Researcher: The target is the Fe-S metabolism associated domain-containing protein from Pseudidiomarina.

Target sequence: MGGREQRMRFLVQQAATLPTFSAVERDMAQEVFGCEARVWLLLNLRPDDTAEDSIEVRFDSESRVVKGLLALIQQAVDGASAQQVADYDLDAHLAALGLTDFVSSSRRNGLRAAVTLLKESAARPG

Starting minibinder: MDLLELLRRLIASTTEIIGQPLTPEEVEAVAEEALRLIREGRSPKQVAAAVADSREIYDAYIDQFDYVIKQQ

Computed backbone of the complex, before any changes:
């Protein structure tokens, strides 16, 4: 299929938008199990003086392709409320970006594990 | 485009994008070995493990070889 090179370049470009975690940050982070490449999540609750708490979401990975996919997830949920994180739909997001058929089933399962951890952590921050 | 040519293109672009480019001779050798393994019925992970020179290339190859297998 045409465009696989373009989609891979896009993901590597997205990965460049995420700073690499320091060693301290990786020690503090939750690691997502079930992923072929290592994936880390840092999630923090930020009090909002006006109405509702917002959630800081940061991901890292040792794979630039995975990190690019995580960057797209991060863009969708960073600064969101717990309810907005609970409502996040990974499969719909990948479909909207034309990435459903780019990733293997193994990769999709790893991303689902990352989103599950994200949703669990957002529901029970701390 | 036949599977060997698809493999050449995917291997060359993947390694270039990841920053670990292969020579044309290496691309051809990897593509031929990958095709042989795919035709033997090996999984994307098995093919990637046999031909990747690094962990990041292995990871990227899994998605590419899964795609090629689905084109058969």
């Amino acid at each position: 299929m045409g465009g696989r090179e373009q989609r891979m370049r896009f993901l590597v470009q997205q990965a460049a938008t995420l700073p690499t975690f320091s060693a301290v940050e990786r020690d503090m982070a939750q690691e997502v199990f079930g992923c072929e490449a290592r994936v880390w999540l840092l999630l923090n609750l930020r009090p909002d003086d006006t109405a509702e708490d917002s959630i800081e979401v940061r991901f890292d990975s040792e794979s630039r392709v995975v990190k690019g996919l995580l960057a797209l997830i991060q863009q969708a949920v960073d600064g969101a409320s717990a309810q907005q994180v609970a409502d996040y739909d990974l499969d719909a997001h990948l479909a909207a970006l034309g990435l459903t058929d780019f990733v293997s089933s193994s990769r999709r399962n790893g991303l689902r594990a990352a989103v599950t951890l994200l949703k669990e952590s957002a529901a029970r921050p701390g | 485009m036949d599977l060997l040519e698809l493999l050449r293109r995917l291997i060359a672009s993947t390694t270039e994008i990841i920053g670990q480019p292969l020579t044309p001779e290496e691309v051809e050798a990897v593509a031929e070995e990958a095709l042989r393994l795919i035709r033997e019925g090996r999984s994307p992970k098995q093919v990637a493990a046999a031909v990747a020179d690094s962990r990041e290339i292995y990871d990227a190859y899994i998605d590419q070889f899964d795609y090629v297998i689905k084109q058969q």

Modeller: All structures and binding effects here are computed, not measured.

Researcher: What does I17W, in the binder's first helix, do?

Modeller: The mutant ranks far lower than the starting design, which remains our template. Binder I17 rests against M8, R9 and V12 on a target helix, whereas tryptophan keeps only R9. Binder E16 also loses its salt bridge to target R9. The large ring probably fits poorly where a compact, branched side chain sits well.

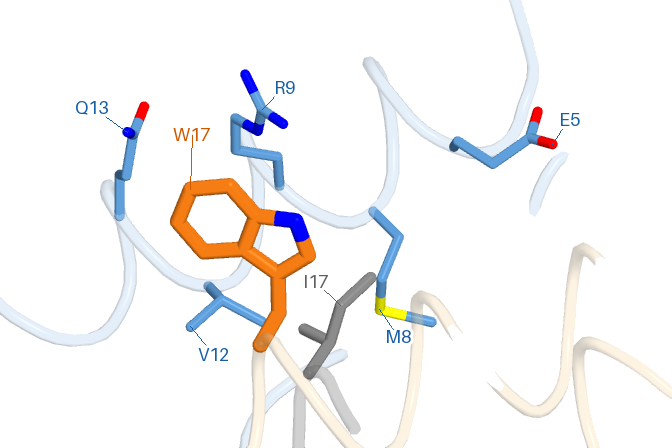
I17W beside target E5, M8, R9 and V12, with the old side chain gray, the new one orange and target residues blue. Here and below, any dashes link polar atoms that lie close in one sampled model; the text counts only contacts that most of the models share.

Researcher: And D63I, in the binder's fourth helix?

Modeller: Predicted affinity falls sharply. The aspartate forms a salt bridge with target R107 and hydrogen bonds to both the side chain and backbone of target S104. An isoleucine side chain can do none of this, which may explain why the mutant has no reliable placement on the target.

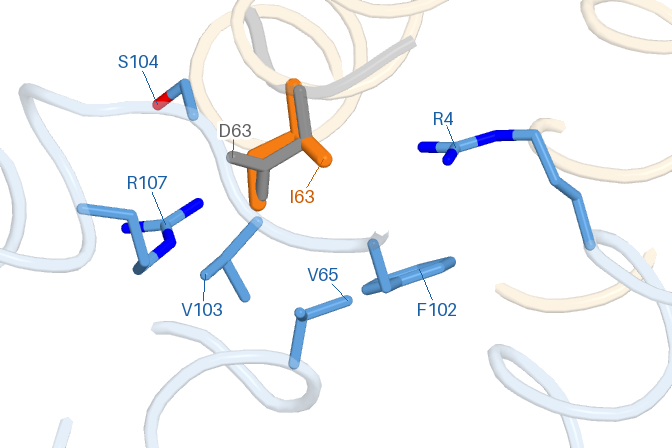
D63I overlaid on the template's pose, near target R4, S104 and R107.

Researcher: How does R55I, on the same helix, fare?

Modeller: It ranks far worse, and its binding mode is uncertain. Binder R55 pairs with E62 in a target loop, and a hydrophobic replacement presumably leaves that acid without its partner.

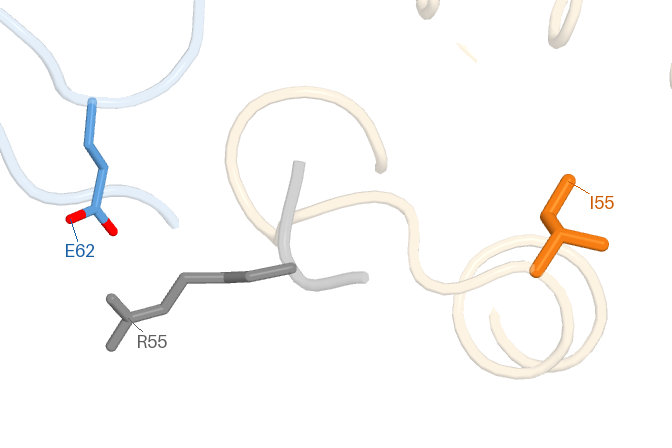
R55I overlaid on the template's pose, near target E62.

Researcher: What about E56Q next door?

Modeller: It is predicted to impair binding severely, with no dependable pose. Binder E56 lies against target R64, pairing with its charge and hydrogen bonding to its backbone. Glutamine is similar in size but neutral, so the charge seems important.

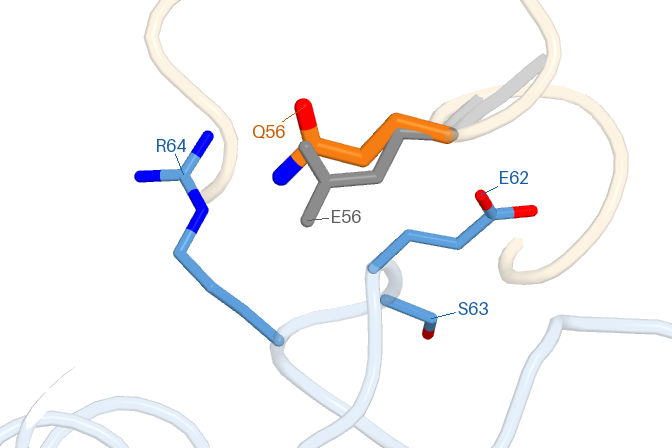
E56Q overlaid on the template's pose, near target E62, S63 and R64.

Researcher: What happens with V30A, in the binder's second helix?

Modeller: It ranks higher and becomes the template. Neither side chain steadily touches the target. Elsewhere, binder I18, D63 and Q64 gain packing against target R64, V103 and M8, respectively. Meanwhile, binder T14 and I18 lose target M8, and binder E56 loses its hydrogen bond to the target backbone. These mixed shifts do not clearly explain the gain.

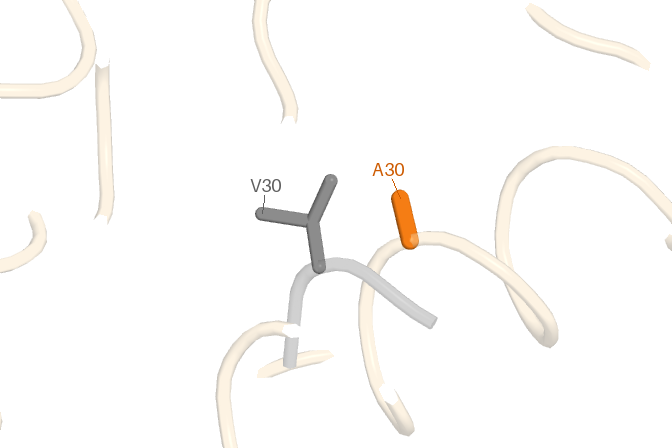
V30A, with no target residue close enough to draw.

Researcher: And S13H, in the first helix?

Modeller: Predicted affinity is lower, so serine stays. Both residues lean on target E5, while target M8 trades its contact with binder Q64 for one with binder I18. Histidine adds bulk without a new bond, though the cause of the drop is unclear.

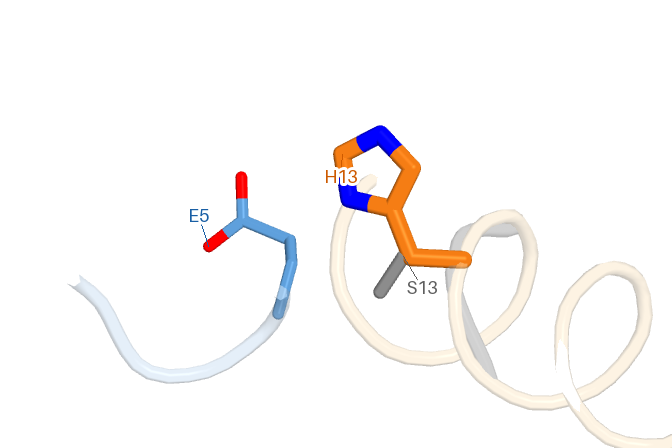
S13H beside target E5.

Researcher: What does D63S do?

Modeller: It ranks far below the template and cannot be placed with confidence. Serine can hydrogen bond, but it is shorter than aspartate and cannot form the salt bridge to target R107. Polarity alone appears insufficient here.

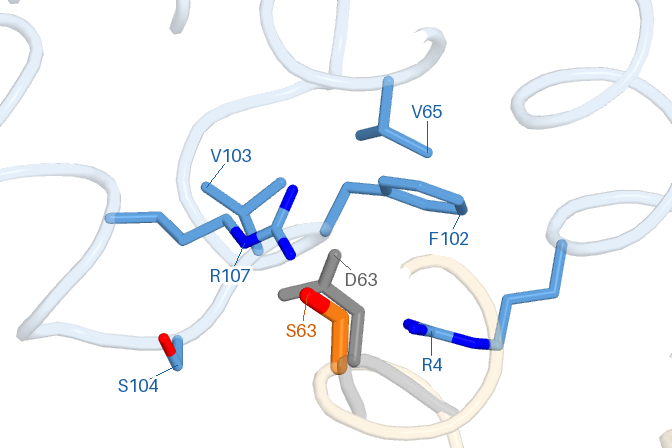
D63S overlaid on the template's pose, near target V103, S104 and R107.

Researcher: How about I18D, in the first helix?

Modeller: Predicted affinity falls steeply, leaving no trustworthy pose. Binder I18 packs against target R64 and hydrogen bonds to it through its own backbone. Although aspartate could in principle pair with arginine, this position seems to need nonpolar contact.

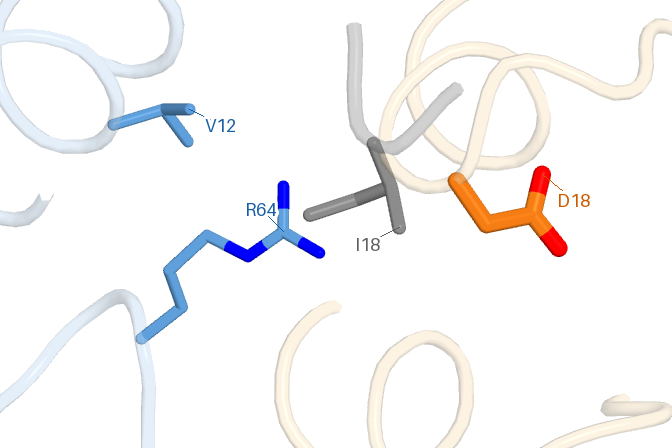
I18D overlaid on the template's pose, near target V12 and R64.

Researcher: And Q64L, in the fourth helix?

Modeller: The mutant ranks much worse, with its placement unresolved. Binder Q64 hydrogen bonds to target R4 and touches target M8. Leucine might suit the methionine, but it has no amide to bond with the arginine, a likely reason for the loss.

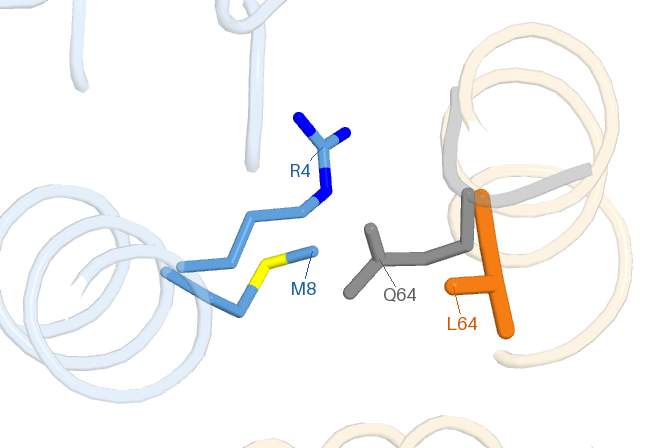
Q64L overlaid on the template's pose, near target R4 and M8.

Researcher: What comes of D63G?

Modeller: Predicted affinity is far lower, and no convincing complex emerges. Glycine removes the side chain that links target S104 and R107, and may also loosen the helix. What it shares with isoleucine and serine here is the missing carboxylate.

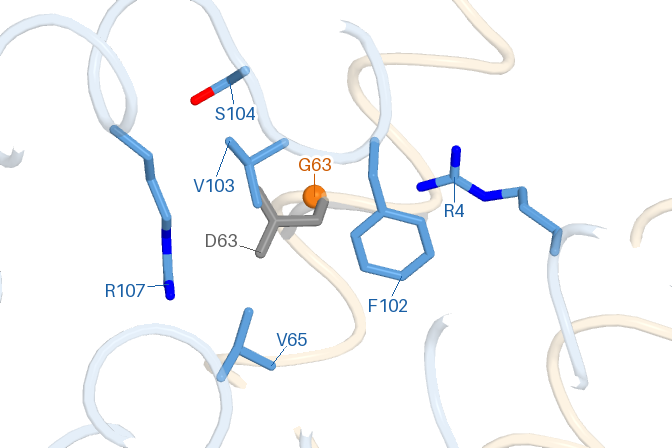
D63G overlaid on the template's pose, near target R4, S104 and R107.

Researcher: How about I18L?

Modeller: Predicted affinity rises, and I18L joins V30A in the template. Leucine keeps both the packing and the backbone hydrogen bond with target R64. Binder T14 regains target M8, and binder E56 again rests on target R64 and bonds to its backbone, although binder D63 loses its contacts with target R4 and V103. A differently branched hydrophobic side chain may let its neighbours settle better.

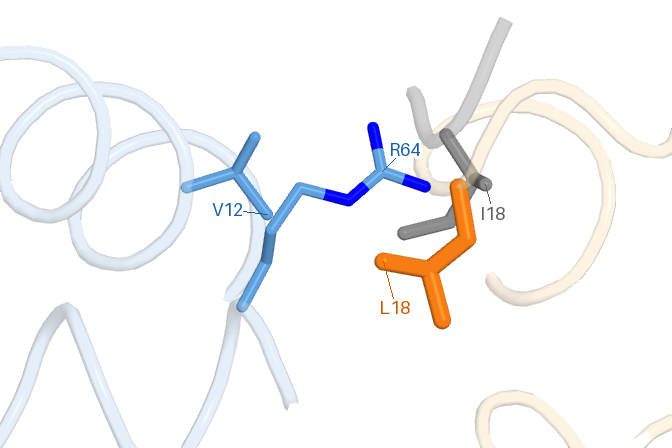
I18L beside target V12 and R64.

Researcher: What does D59S, in the fourth helix, do?

Modeller: It is predicted to improve binding and is carried forward. The aspartate contacts target S63 and forms a salt bridge with target R107. Serine gives those up, hydrogen bonding to that arginine through its hydroxyl while keeping the bond from its own backbone. Binder K45 and E56 gain packing on target E36 and S63, respectively, and binder D63 recovers its backbone bond to target R4, though binder Y58 stops packing against target E36. The smaller residue may allow a closer fit that outweighs the lost charge pair.

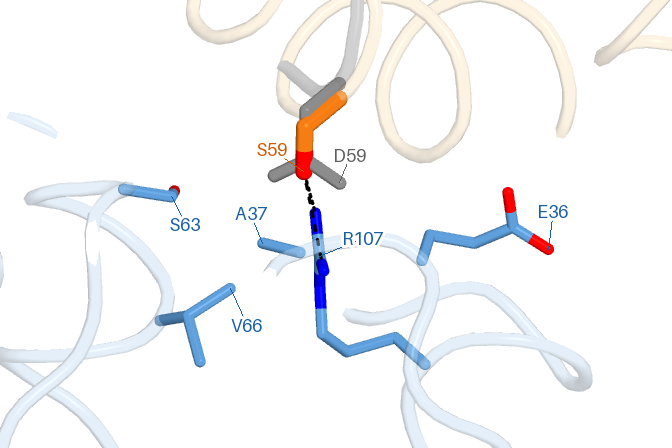
D59S beside target E36, S63 and R107.

Researcher: And S59A at that same position?

Modeller: It ranks lower, so the template keeps serine. Alanine preserves the backbone hydrogen bond to target R107 but loses the one from the side chain. That suggests the hydroxyl contributes something beyond small size.

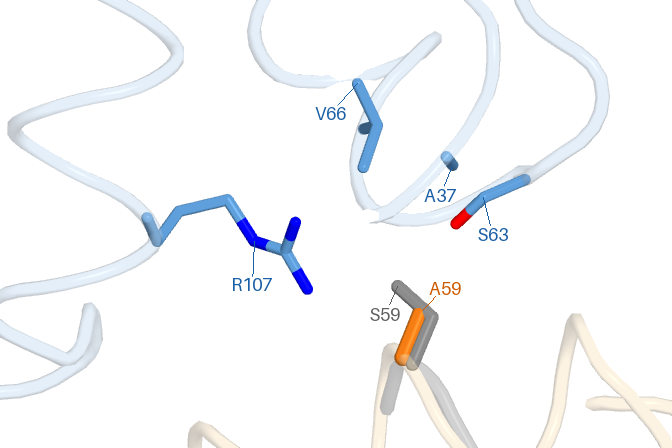
S59A beside target A37, S63, V66 and R107.

Researcher: What about the neighbouring mutation A60K?

Modeller: Predicted affinity falls a long way, with no reliable binding mode. Binder A60 only grazes target M8, V65 and R107. Lysine probably crowds that space and brings a positive charge near the arginine. A residue with little contact can still matter by being small.

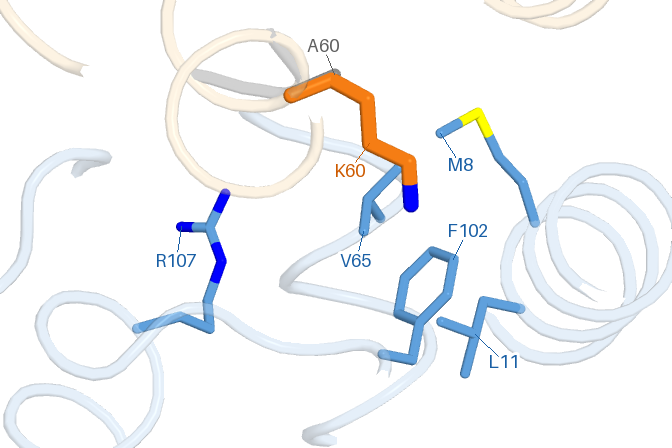
A60K overlaid on the template's pose, near target M8, V65 and R107.

Researcher: How does E16A, in the first helix, fare?

Modeller: It ranks far worse, and the pose becomes uncertain. Binder E16 forms a salt bridge with target R9 in the starting design but only brushes it in the template. Longer-range attraction may matter, but the contacts do not account for so large a drop.

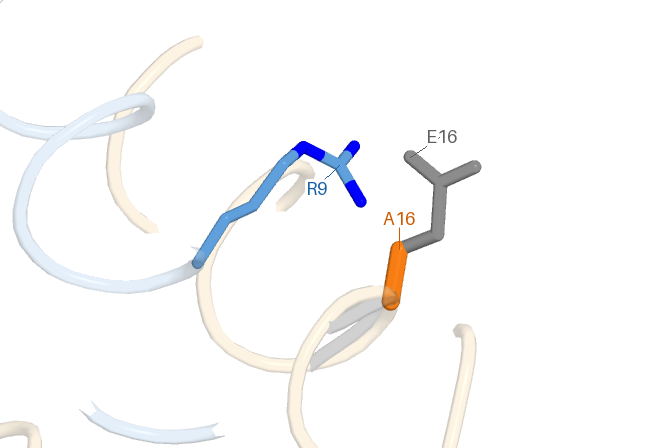
E16A overlaid on the template's pose, near target R9.

Researcher: And E56F, in the fourth helix?

Modeller: This mutation is predicted to impair binding greatly. Glutamate packs against target S63 and R64, holding the latter by a salt bridge and a hydrogen bond to its backbone. Phenylalanine merely skims target E62 and R64, and binder D63 loses a hydrogen bond to target S104. As with E56Q, the acid seems to be what is missed.

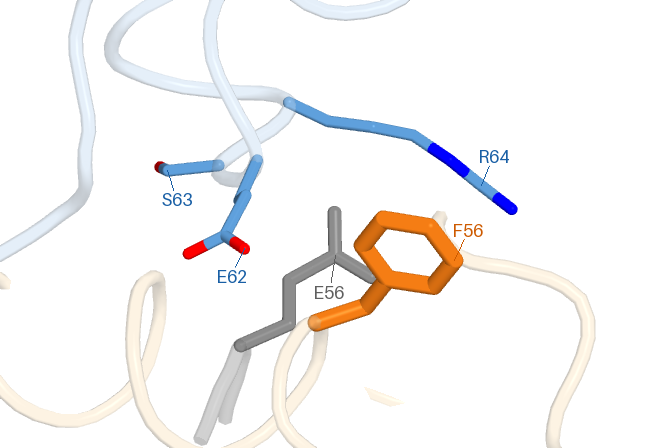
E56F beside target E62, S63 and R64.

Researcher: What happens with S13R?

Modeller: The mutant ranks worse. Arginine keeps serine's contact with target E5 and adds a salt bridge to it, but binder I17 loses touch with target V12. Since histidine also ranks lower, larger residues here may disturb nearby packing, even when their charge complements the target.

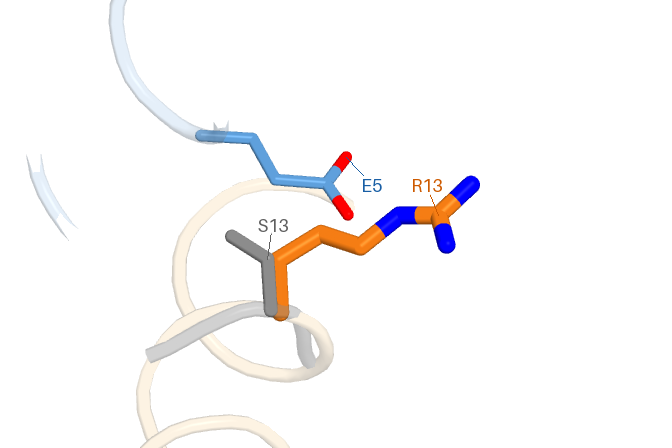
S13R beside target E5.

Researcher: What about I62N, in the fourth helix?

Modeller: Predicted affinity is much lower, with no secure placement. Binder I62 lies against E36 in a target loop. Asparagine offers less nonpolar surface and is less favourable in a helix, and either could contribute.

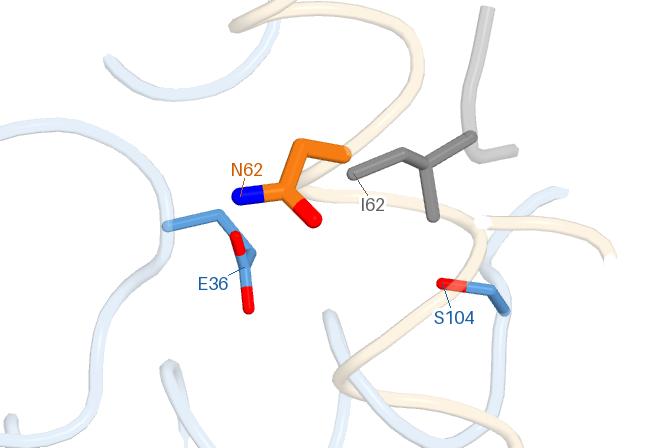
I62N overlaid on the template's pose, near target E36 and S104.

Researcher: And I17K, in the first helix?

Modeller: It ranks far lower and yields no dependable complex. In the template, binder I17 nestles among target E5, M8, R9 and V12. Lysine would put a charge against the methionine and valine, close to the arginine. Together with I17W, this suggests that both hydrophobicity and shape matter.

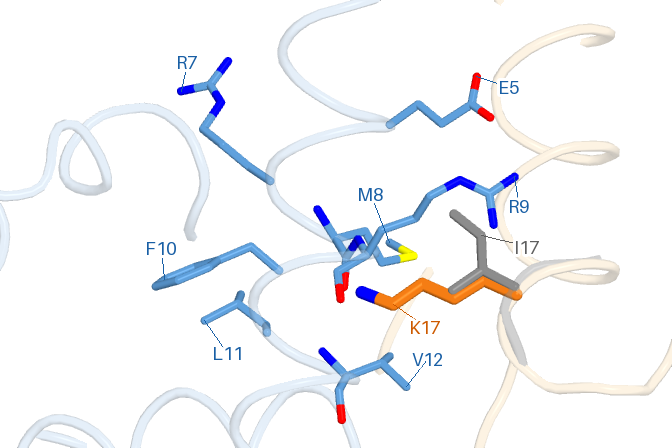
I17K overlaid on the template's pose, near target E5, M8, R9 and V12.

Researcher: Which design is best overall?

Modeller: I18L/V30A/D59S, which ranks far higher than the starting design and has a confidently predicted interface.

Its sequence: MDLLELLRRLIASTTEILGQPLTPEEVEAAAEEALRLIREGRSPKQVAAAVADSREIYSAYIDQFDYVIKQQ

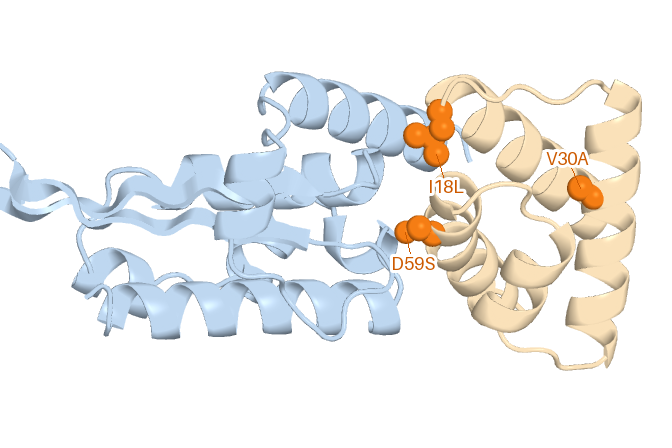
The whole final complex, with the target pale blue, the binder pale orange and the I18L/V30A/D59S side chains as orange spheres.

Researcher: What does this target want from a binder?

Modeller: On the binder's first helix, the predictions favor aliphatic side chains: isoleucine at 17 against target M8 and V12, and leucine at 18 against target R64. They also prefer a small serine at binder position 13 and glutamate at 16.

On the fourth helix, they favor specific polar partners: binder R55 for target E62, binder E56 for target R64, binder D63 for target S104 and R107, and binder Q64 for target R4. Between these, the binder ranks best with a small hydroxyl at 59, alanine at 60 and a hydrophobic isoleucine at 62. Away from the interface, alanine is preferred to valine at binder position 30, for reasons that remain unclear.

The predictions argue against removing the binder's charges at 16, 55, 56 or 63, or its amide at 64. They also disfavor lysine or tryptophan at 17, an acid at 18, asparagine at 62, and bulky or basic residues at 13 and 60. An added salt bridge appears to be no guarantee of higher predicted affinity when the surrounding fit suffers.